# An antibody Fv against a bacterial pathogenicity locus protein

The site on this bacterial pathogenicity locus protein posed a problem of mixed chemistry. Aromatic and aliphatic side chains lay among lysines and a loop bearing both charges, so a binder had to cover greasy surface without stranding polar groups. All structures and effects on binding described here came from computation, and none was measured.

Target sequence: MKMSEQSKKAILKNLQSLTNVGPAIAKKLYLIGIRTPEEAINADPEDLYRRLQEKLGCHVDRCVLYVFRGAKTGRPWPECSDKPKL

Starting antibody: VH: QVQLVQSGAEVKKPGSSVKVSCKASGGTSSIYAISWVRQAPGQGLEWMGGIISGFGDINYAQKFQGRVTITADESTSTAYMELSSLRSEDTAVYYCARNSSEHFLKGGFGVNGLGIWGQGTTVTVSS VL: QSALTQPASVSASPGQSITISCTGTSSDVEDFDDVSWYQQHPGKAPKLLIFDERPASSGVSHRFSGSKSGNTASLTISGLQAEDEADYYCASDDLTGRVVFGTGTKVTVL

This is the structural model for those sequences.
């Protein structure tokens, strides 16, 4: 897994292939140990969000959770909020 | 086409509170953030906090945590910033500003990239 | 929390190029990603010039360009003109999503 990606830049670029994931979100995923799109898709978005807040030691905008949900399902993050679809 | 129009200038005594409004008009973007930024006379820009439309998540600069309250009324397209326990150091121009929706949606998630600014609201705190 | 560091002032003659640096610290800001640059004339609201190394709109003069490397970003103004005399601010998000502005740079056209 780590052996297939030797450059931090290459890992970050590859993470950006995920729906909703730009440079800022890719850095957040990298920070909590995610190295491939498959790892992000296979993870629980709530767990990713919790780990990020633990790593940073403070509240993170809840919309980052919506981004993680959308990255897993291929949906735009605004569709992944806590609000019911009406 | 989006315009942000803020409430008028205020003169306040130390220890009181001020509530500044920011009304959006002409906007059609579905998702955006409203930030509050202040500038004391002769000083730089200082981010106070922001709110993301429709989700209600609010992020405050740590310096203002506990003194600032940011709210929004989606039915009137108006955001509010209330700063309490005012001191002379709070004398400043207070701006509302919003991000460009395209940067926001492309996964550069953050409230940076403030492309639309209100005219500013001067708040003077004097004894 | 901590402001991004910019030079307090930069001056040059018309037609010259200037570069304004914007530096974060490793303890406050990771490598820059989406850096924005704002121009502010006296008495006016800031105007977004550059976002993520590119002009923010078609109305921004091509004389303005942005670059970044590590925790340092730069705004370059080529062909300096009198109208460029203003204050300039950088900004970036920290990892929690809070905005951090630079300390500001006054540009003087000699």

Heavy- and light-chain residues carry the prefixes H: and L:, target residues carry none, and numbering is sequential along each chain. Each trial was compared with the working design, the best found up to that point.

## CDR-H3 and CDR-L3

The first trial, H:p.Asn112Asp, put a charge on a CDR-H3 residue that had no steady contact with the target. Predicted binding was essentially unchanged, and the asparagine stayed. The aspartate could not be placed with confidence, so the model offered no structural explanation.

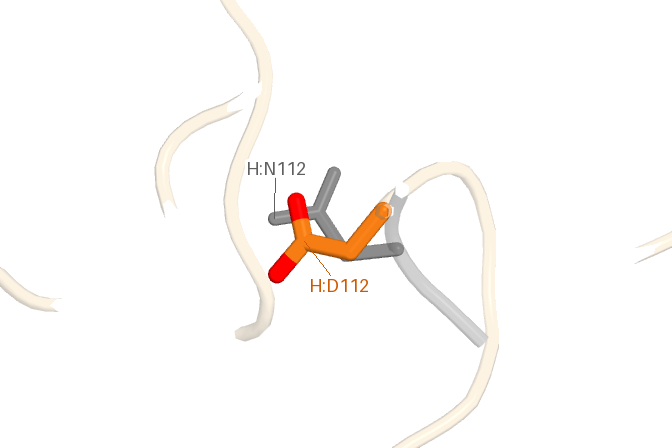
H:p.Asn112Asp, with no target residue near enough to draw; close-ups show old side chains in gray, new ones in orange and target residues in blue. Throughout, dashed lines are the polar contacts of just the one model drawn; some don't hold up in repeat predictions, and the text doesn't count them.

L:p.Thr96Ala trimmed a CDR-L3 threonine that rested against Leu56 and Cys58. The modelled interface improved, and the alanine entered the working design. It only grazed Leu56 and the stretch from Cys58 to Asp61. A smaller side chain may have let the two loops settle together without burying a hydroxyl.

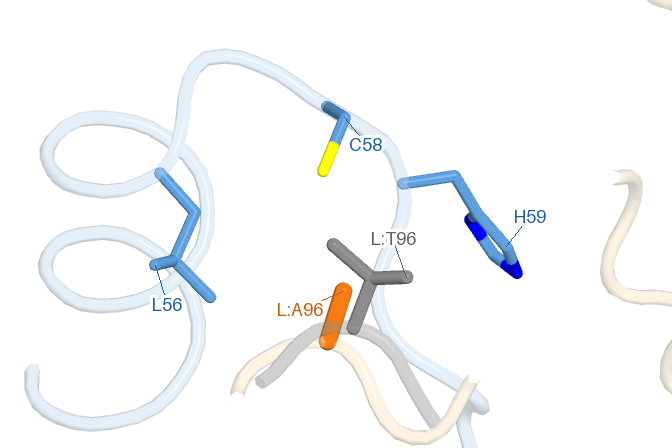
L:p.Thr96Ala beside Leu56, Cys58 and His59.

Next, H:p.Gly110Phe added a ring where CDR-H3 had made no lasting contact. The calculation favored it, and it was kept. The phenylalanine merely brushed Asp61, while H:Ile31 left Trp77, L:Leu95 left Leu56, and H:Gly107 lost its backbone hydrogen bond to Gly22. These contacts did not explain the gain, although replacing glycine may have steadied the loop.

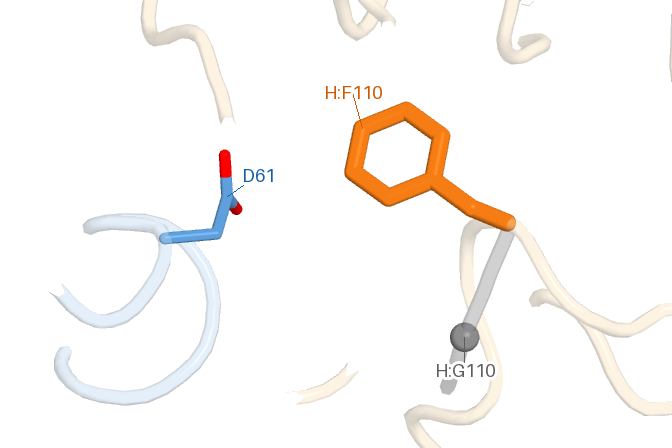
H:p.Gly110Phe beside Asp61.

## CDR-H2 and the Asp61 loop

H:Asp57 lay against Asp61 and Arg62 and hydrogen-bonded to the Arg62 backbone, which brought two negative charges close together. H:p.Asp57Thr removed one of them. Predicted binding stayed about level, and the change was not adopted. Threonine hydrogen-bonded to Asp61 and leaned on Arg62 and Cys63, so relief from repulsion may have been offset by losing the bond to Arg62.

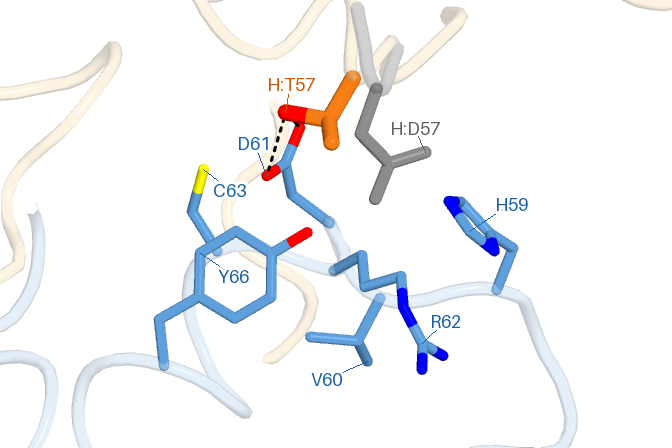
H:p.Asp57Thr with His59 through Cys63 and Tyr66.

H:p.Asp57Trp replaced the same aspartate, next to Asp61 and Arg62, with an indole. This was a far poorer predicted binder. Tryptophan covered Arg62, Cys63 and Tyr66 but formed no hydrogen bond to the target. L:Leu95 regained Leu56 and lost a backbone bond to Lys28, suggesting that the bulk had shifted the fit across the interface.

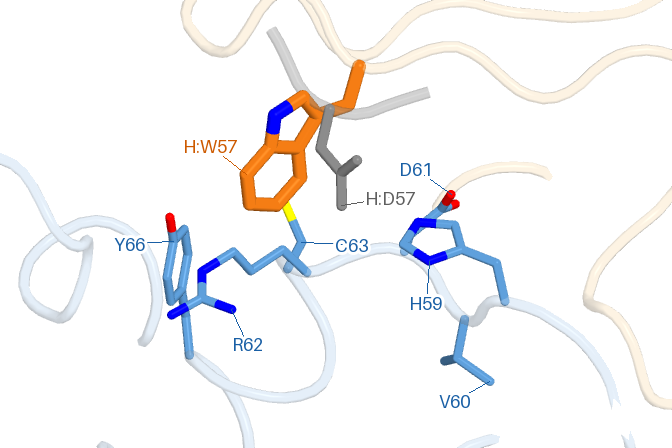
H:p.Asp57Trp with His59 through Cys63 and Tyr66.

H:p.Asp57Tyr offered that loop a ring with a hydroxyl in place of the carboxylate. The modelled interface deteriorated sharply, and the aspartate remained. Tyrosine touched the same residues as tryptophan and hydrogen-bonded to Tyr66 and Asp82, while the light chain gained a backbone bond to Lys8 and a salt bridge to Lys28. The extra contacts did not compensate, probably because a large ring fitted poorly against this loop.

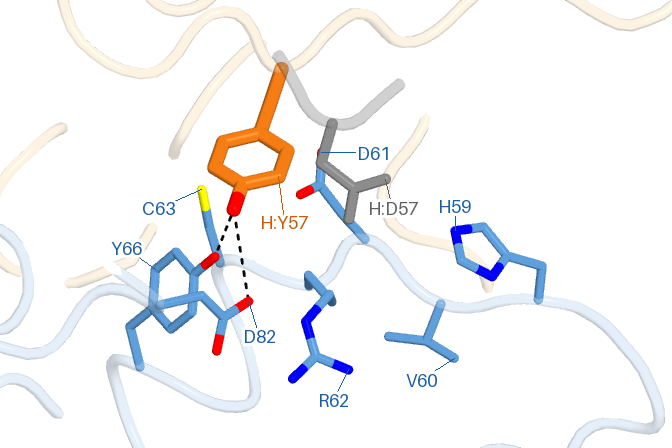
H:p.Asp57Tyr with His59 through Cys63, Tyr66 and Asp82.

## The Lys27 helix and the Asp61 loop

L:p.Asp93Ser neutralized a CDR-L3 aspartate that just reached Ala24. Predicted binding was reduced, so the aspartate was retained. Serine made no steady contact, and although L:Leu95 returned to Leu56, L:Asp31 lost its backbone bond to Lys27. The acid may have helped to align the light chain with Lys27 and Lys28.

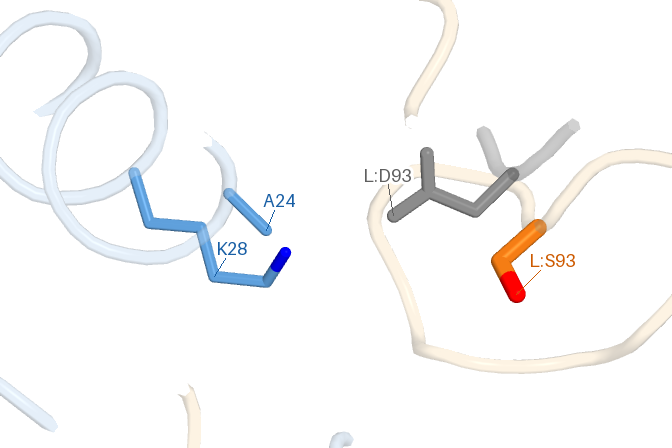
L:p.Asp93Ser near Ala24 and Lys28.

H:p.Asp57Thr/H:p.Ile58Thr altered both the aspartate facing Asp61 and Arg62 and its neighbor, whose backbone bonded to His59. The pair gave a better predicted binder and was carried forward. H:Thr57 again hydrogen-bonded to Asp61 and lay on Arg62 and Cys63, while the H:Thr58 backbone now bonded to both His59 and Asp61. Since H:Thr57 alone had been neutral, the gain probably needed H:Thr58, perhaps to position the backbone, though that change was never tried alone.

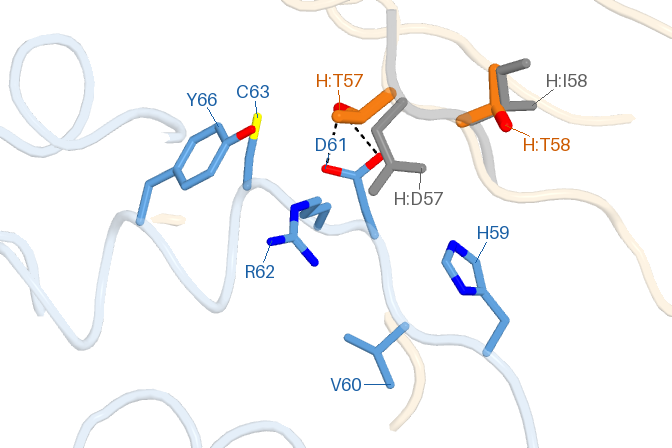
H:p.Asp57Thr/H:p.Ile58Thr with His59 through Cys63 and Tyr66.

In H:p.Gly107Ser/L:p.Leu95Asp, the glycine had skimmed Asn20, Ala24, Ile25 and Val67. The leucine had nestled against Lys27, Leu31 and Leu56, with a backbone bond to Lys28. The calculation disfavored the pair, and both changes were dropped. Serine had no steady contact, and aspartate formed a salt bridge to Lys27 and kept Leu56 but gave up Leu31 and the Lys28 bond. Lost nonpolar packing or an altered CDR-H3 could each have been responsible.

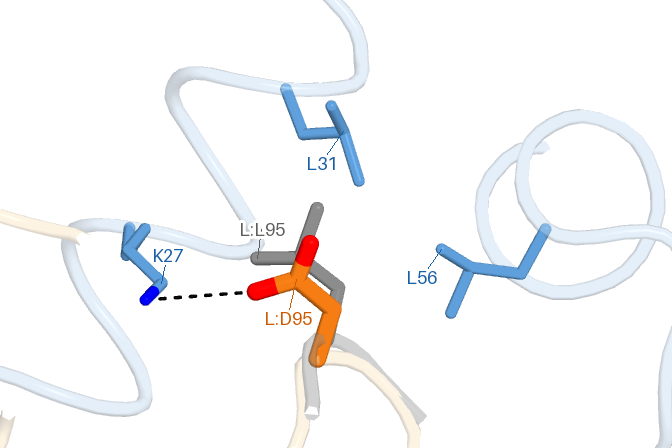
L:p.Leu95Asp with Lys27, Leu31 and Leu56.

## The aromatic patch and the light-chain rim

H:p.Phe55Ile exchanged a ring that spanned Cys63, Tyr66, Trp77, Pro78 and Ser81 for a branched aliphatic group. The modelled interface deteriorated, and phenylalanine stayed. Isoleucine kept all those partners except Cys63, but H:Thr57 and H:Thr58 lost their hydrogen bonds to the target despite some new packing nearby. The ring probably both filled this patch and held CDR-H2 in register.

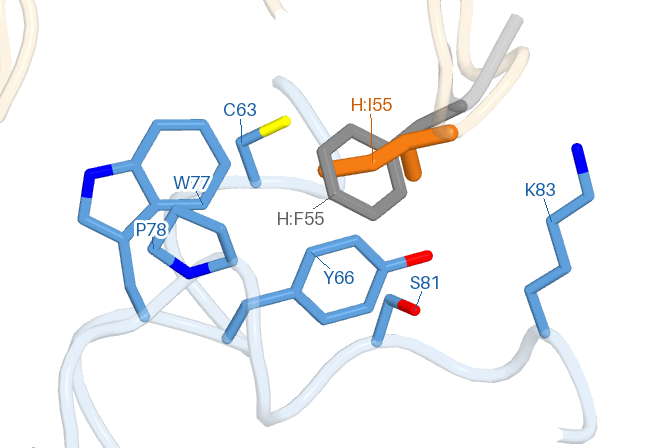
H:p.Phe55Ile with Cys63, Tyr66, Trp77, Pro78, Ser81 and Lys83.

In CDR-L1, L:p.Glu30Leu removed the charge from a residue lying against Lys8. The calculation showed no real preference, and the glutamate was left in place. Leucine lay against Lys8 too, suggesting that charge mattered little at this spot.

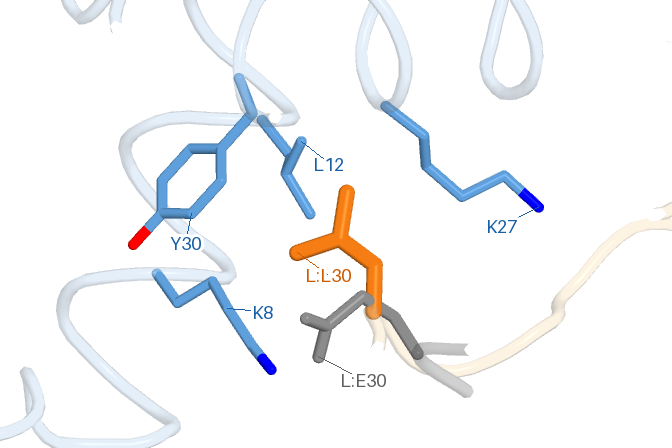
L:p.Glu30Leu with Lys8, Leu12, Lys27 and Tyr30.

L:p.Asp33Ser/L:p.Ala96Pro replaced an aspartate that touched Pro23 and formed a salt bridge with Lys27, along with the alanine grazing Leu56 and Cys58 through Val60. Predicted binding was greatly reduced, and neither change was kept. Serine touched Lys27 without the charge pairing, and proline pressed on Leu56 and Cys58. CDR-H3 gained contacts with Trp77 and Pro78, but H:Thr58 lost both backbone bonds. The missing salt bridge, crowding by proline, or both may have been to blame.

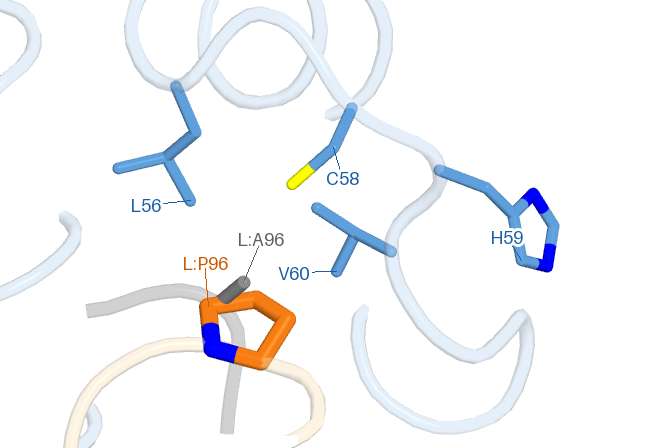
L:p.Ala96Pro with Leu56, Cys58, His59 and Val60.

## The heavy-chain loops

H:p.Thr57Asn substituted an amide for the threonine that bonded to Asp61 and rested on Arg62 and Cys63. The result was a much poorer predicted binder, so threonine remained. Asparagine still hydrogen-bonded to Asp61 but left Arg62 and Cys63, and both H:Thr58 backbone bonds disappeared. Size alone seemed an unlikely cause, since the similarly sized aspartate had matched threonine before position 58 changed. The two threonines may have worked as a unit.

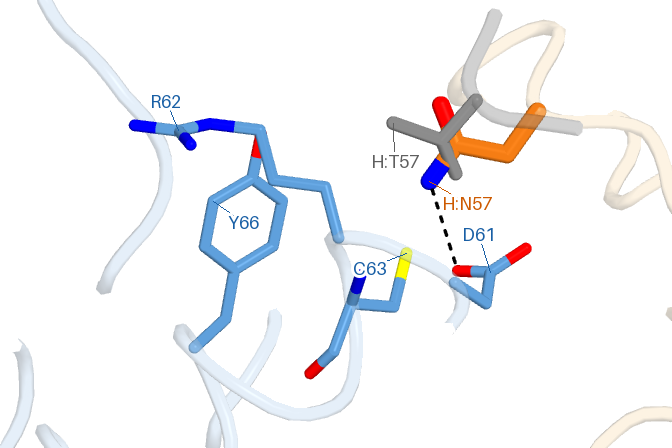
H:p.Thr57Asn with Asp61, Arg62, Cys63 and Tyr66.

H:p.Gly108Val gave a branched side chain to a CDR-H3 position with no steady target contact. Predicted binding improved, and valine joined the working design. It only brushed Ala24, but H:Phe104 gained a backbone bond to Trp77 and H:Asn59 settled on His59. Meanwhile H:Lys106 lost its backbone bond to Gly22, and H:Phe109 left Val64. The benefit plausibly came from reshaping or stiffening the loop.

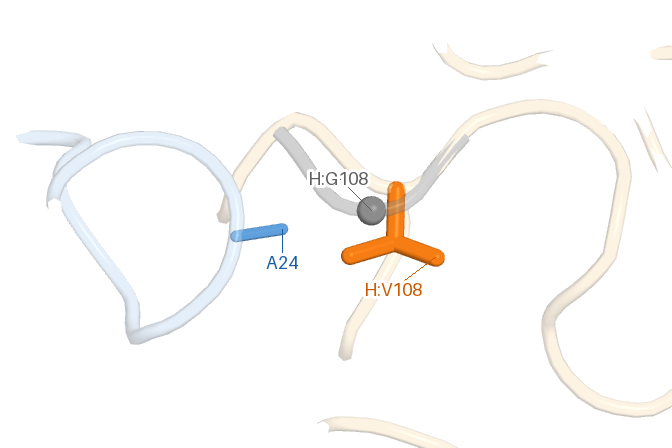
H:p.Gly108Val beside Ala24.

H:p.Gly54Ile placed a branched residue at a CDR-H2 glycine that likewise had no lasting contact. It was disfavored by the calculation and set aside. Isoleucine found no partner, while H:Ile52 lost Asp61 and H:Asn59 lost His59. This turn may have needed the backbone freedom of glycine.

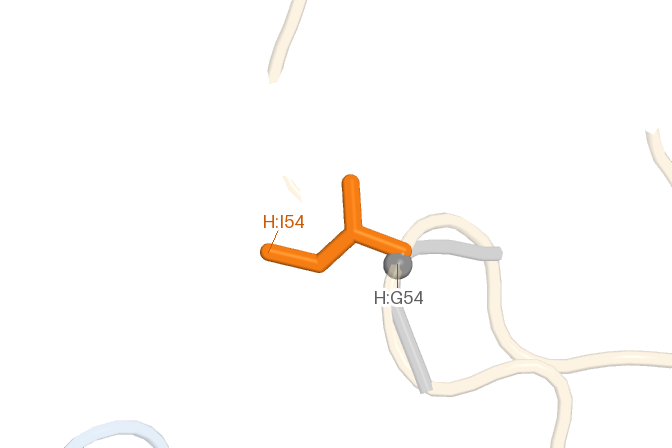
H:p.Gly54Ile, with no target residue near enough to draw.

H:p.Gly113Pro constrained another CDR-H3 glycine with no steady hold on the target. The modelled interface deteriorated, and the glycine was kept. Proline made no steady contact itself. H:Val108 and H:Phe109 gained packing, but H:Phe104 and H:Leu105 lost their backbone bonds to Trp77, and H:Asn59 left His59. Proline probably pushed the loop into a less suitable shape.

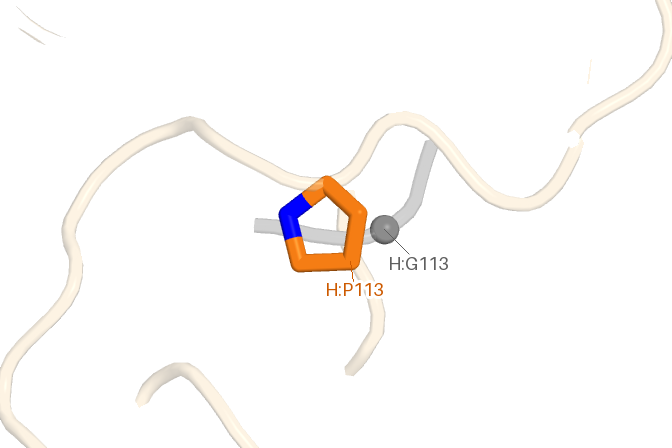
H:p.Gly113Pro, with no target residue near enough to draw.

## What the site asked of a binder

The best design carried H:p.Asp57Thr/H:p.Ile58Thr/H:p.Gly108Val/H:p.Gly110Phe/L:p.Thr96Ala. It was a far better predicted binder than the starting antibody, and its interface was modelled with confidence.

Final antibody: VH: QVQLVQSGAEVKKPGSSVKVSCKASGGTSSIYAISWVRQAPGQGLEWMGGIISGFGTTNYAQKFQGRVTITADESTSTAYMELSSLRSEDTAVYYCARNSSEHFLKGVFFVNGLGIWGQGTTVTVSS VL: QSALTQPASVSASPGQSITISCTGTSSDVEDFDDVSWYQQHPGKAPKLLIFDERPASSGVSHRFSGSKSGNTASLTISGLQAEDEADYYCASDDLAGRVVFGTGTKVTVL

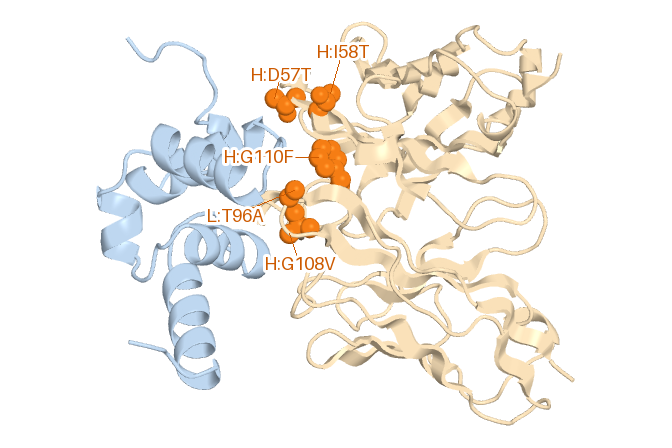
The final complex, with the target in pale blue, the binder in pale orange and side chains that differ from the start as orange spheres.

The predictions favored an aromatic ring at H:55 over the patch formed by Cys63, Tyr66, Trp77 and Pro78. H:Phe104 and H:Phe109 also packed against Trp77, and the backbones of H:Phe104 and H:Leu105 bonded to it. At the His59–Asp61 loop, the calculation preferred paired threonines at H:57 and H:58, providing compact packing and hydrogen bonds, with a small alanine at L:96. Within CDR-H3 it favored valine at H:108 and phenylalanine at H:110, although both made only modest target contact.

Near Lys27 and Lys28, the predictions favored keeping the acid at L:93. They also supported L:Asp33 and the nonpolar L:Leu95, though these were changed only in pairs. L:30 accepted either glutamate or leucine.

The changes to avoid, by these calculations, were large rings or asparagine at H:57, isoleucine at H:54 or H:55, and proline at H:113. Added contacts were a poor guide by themselves, and designs that lost the backbone bonds to His59, Asp61 or Trp77 were disfavored even when they gained packing elsewhere.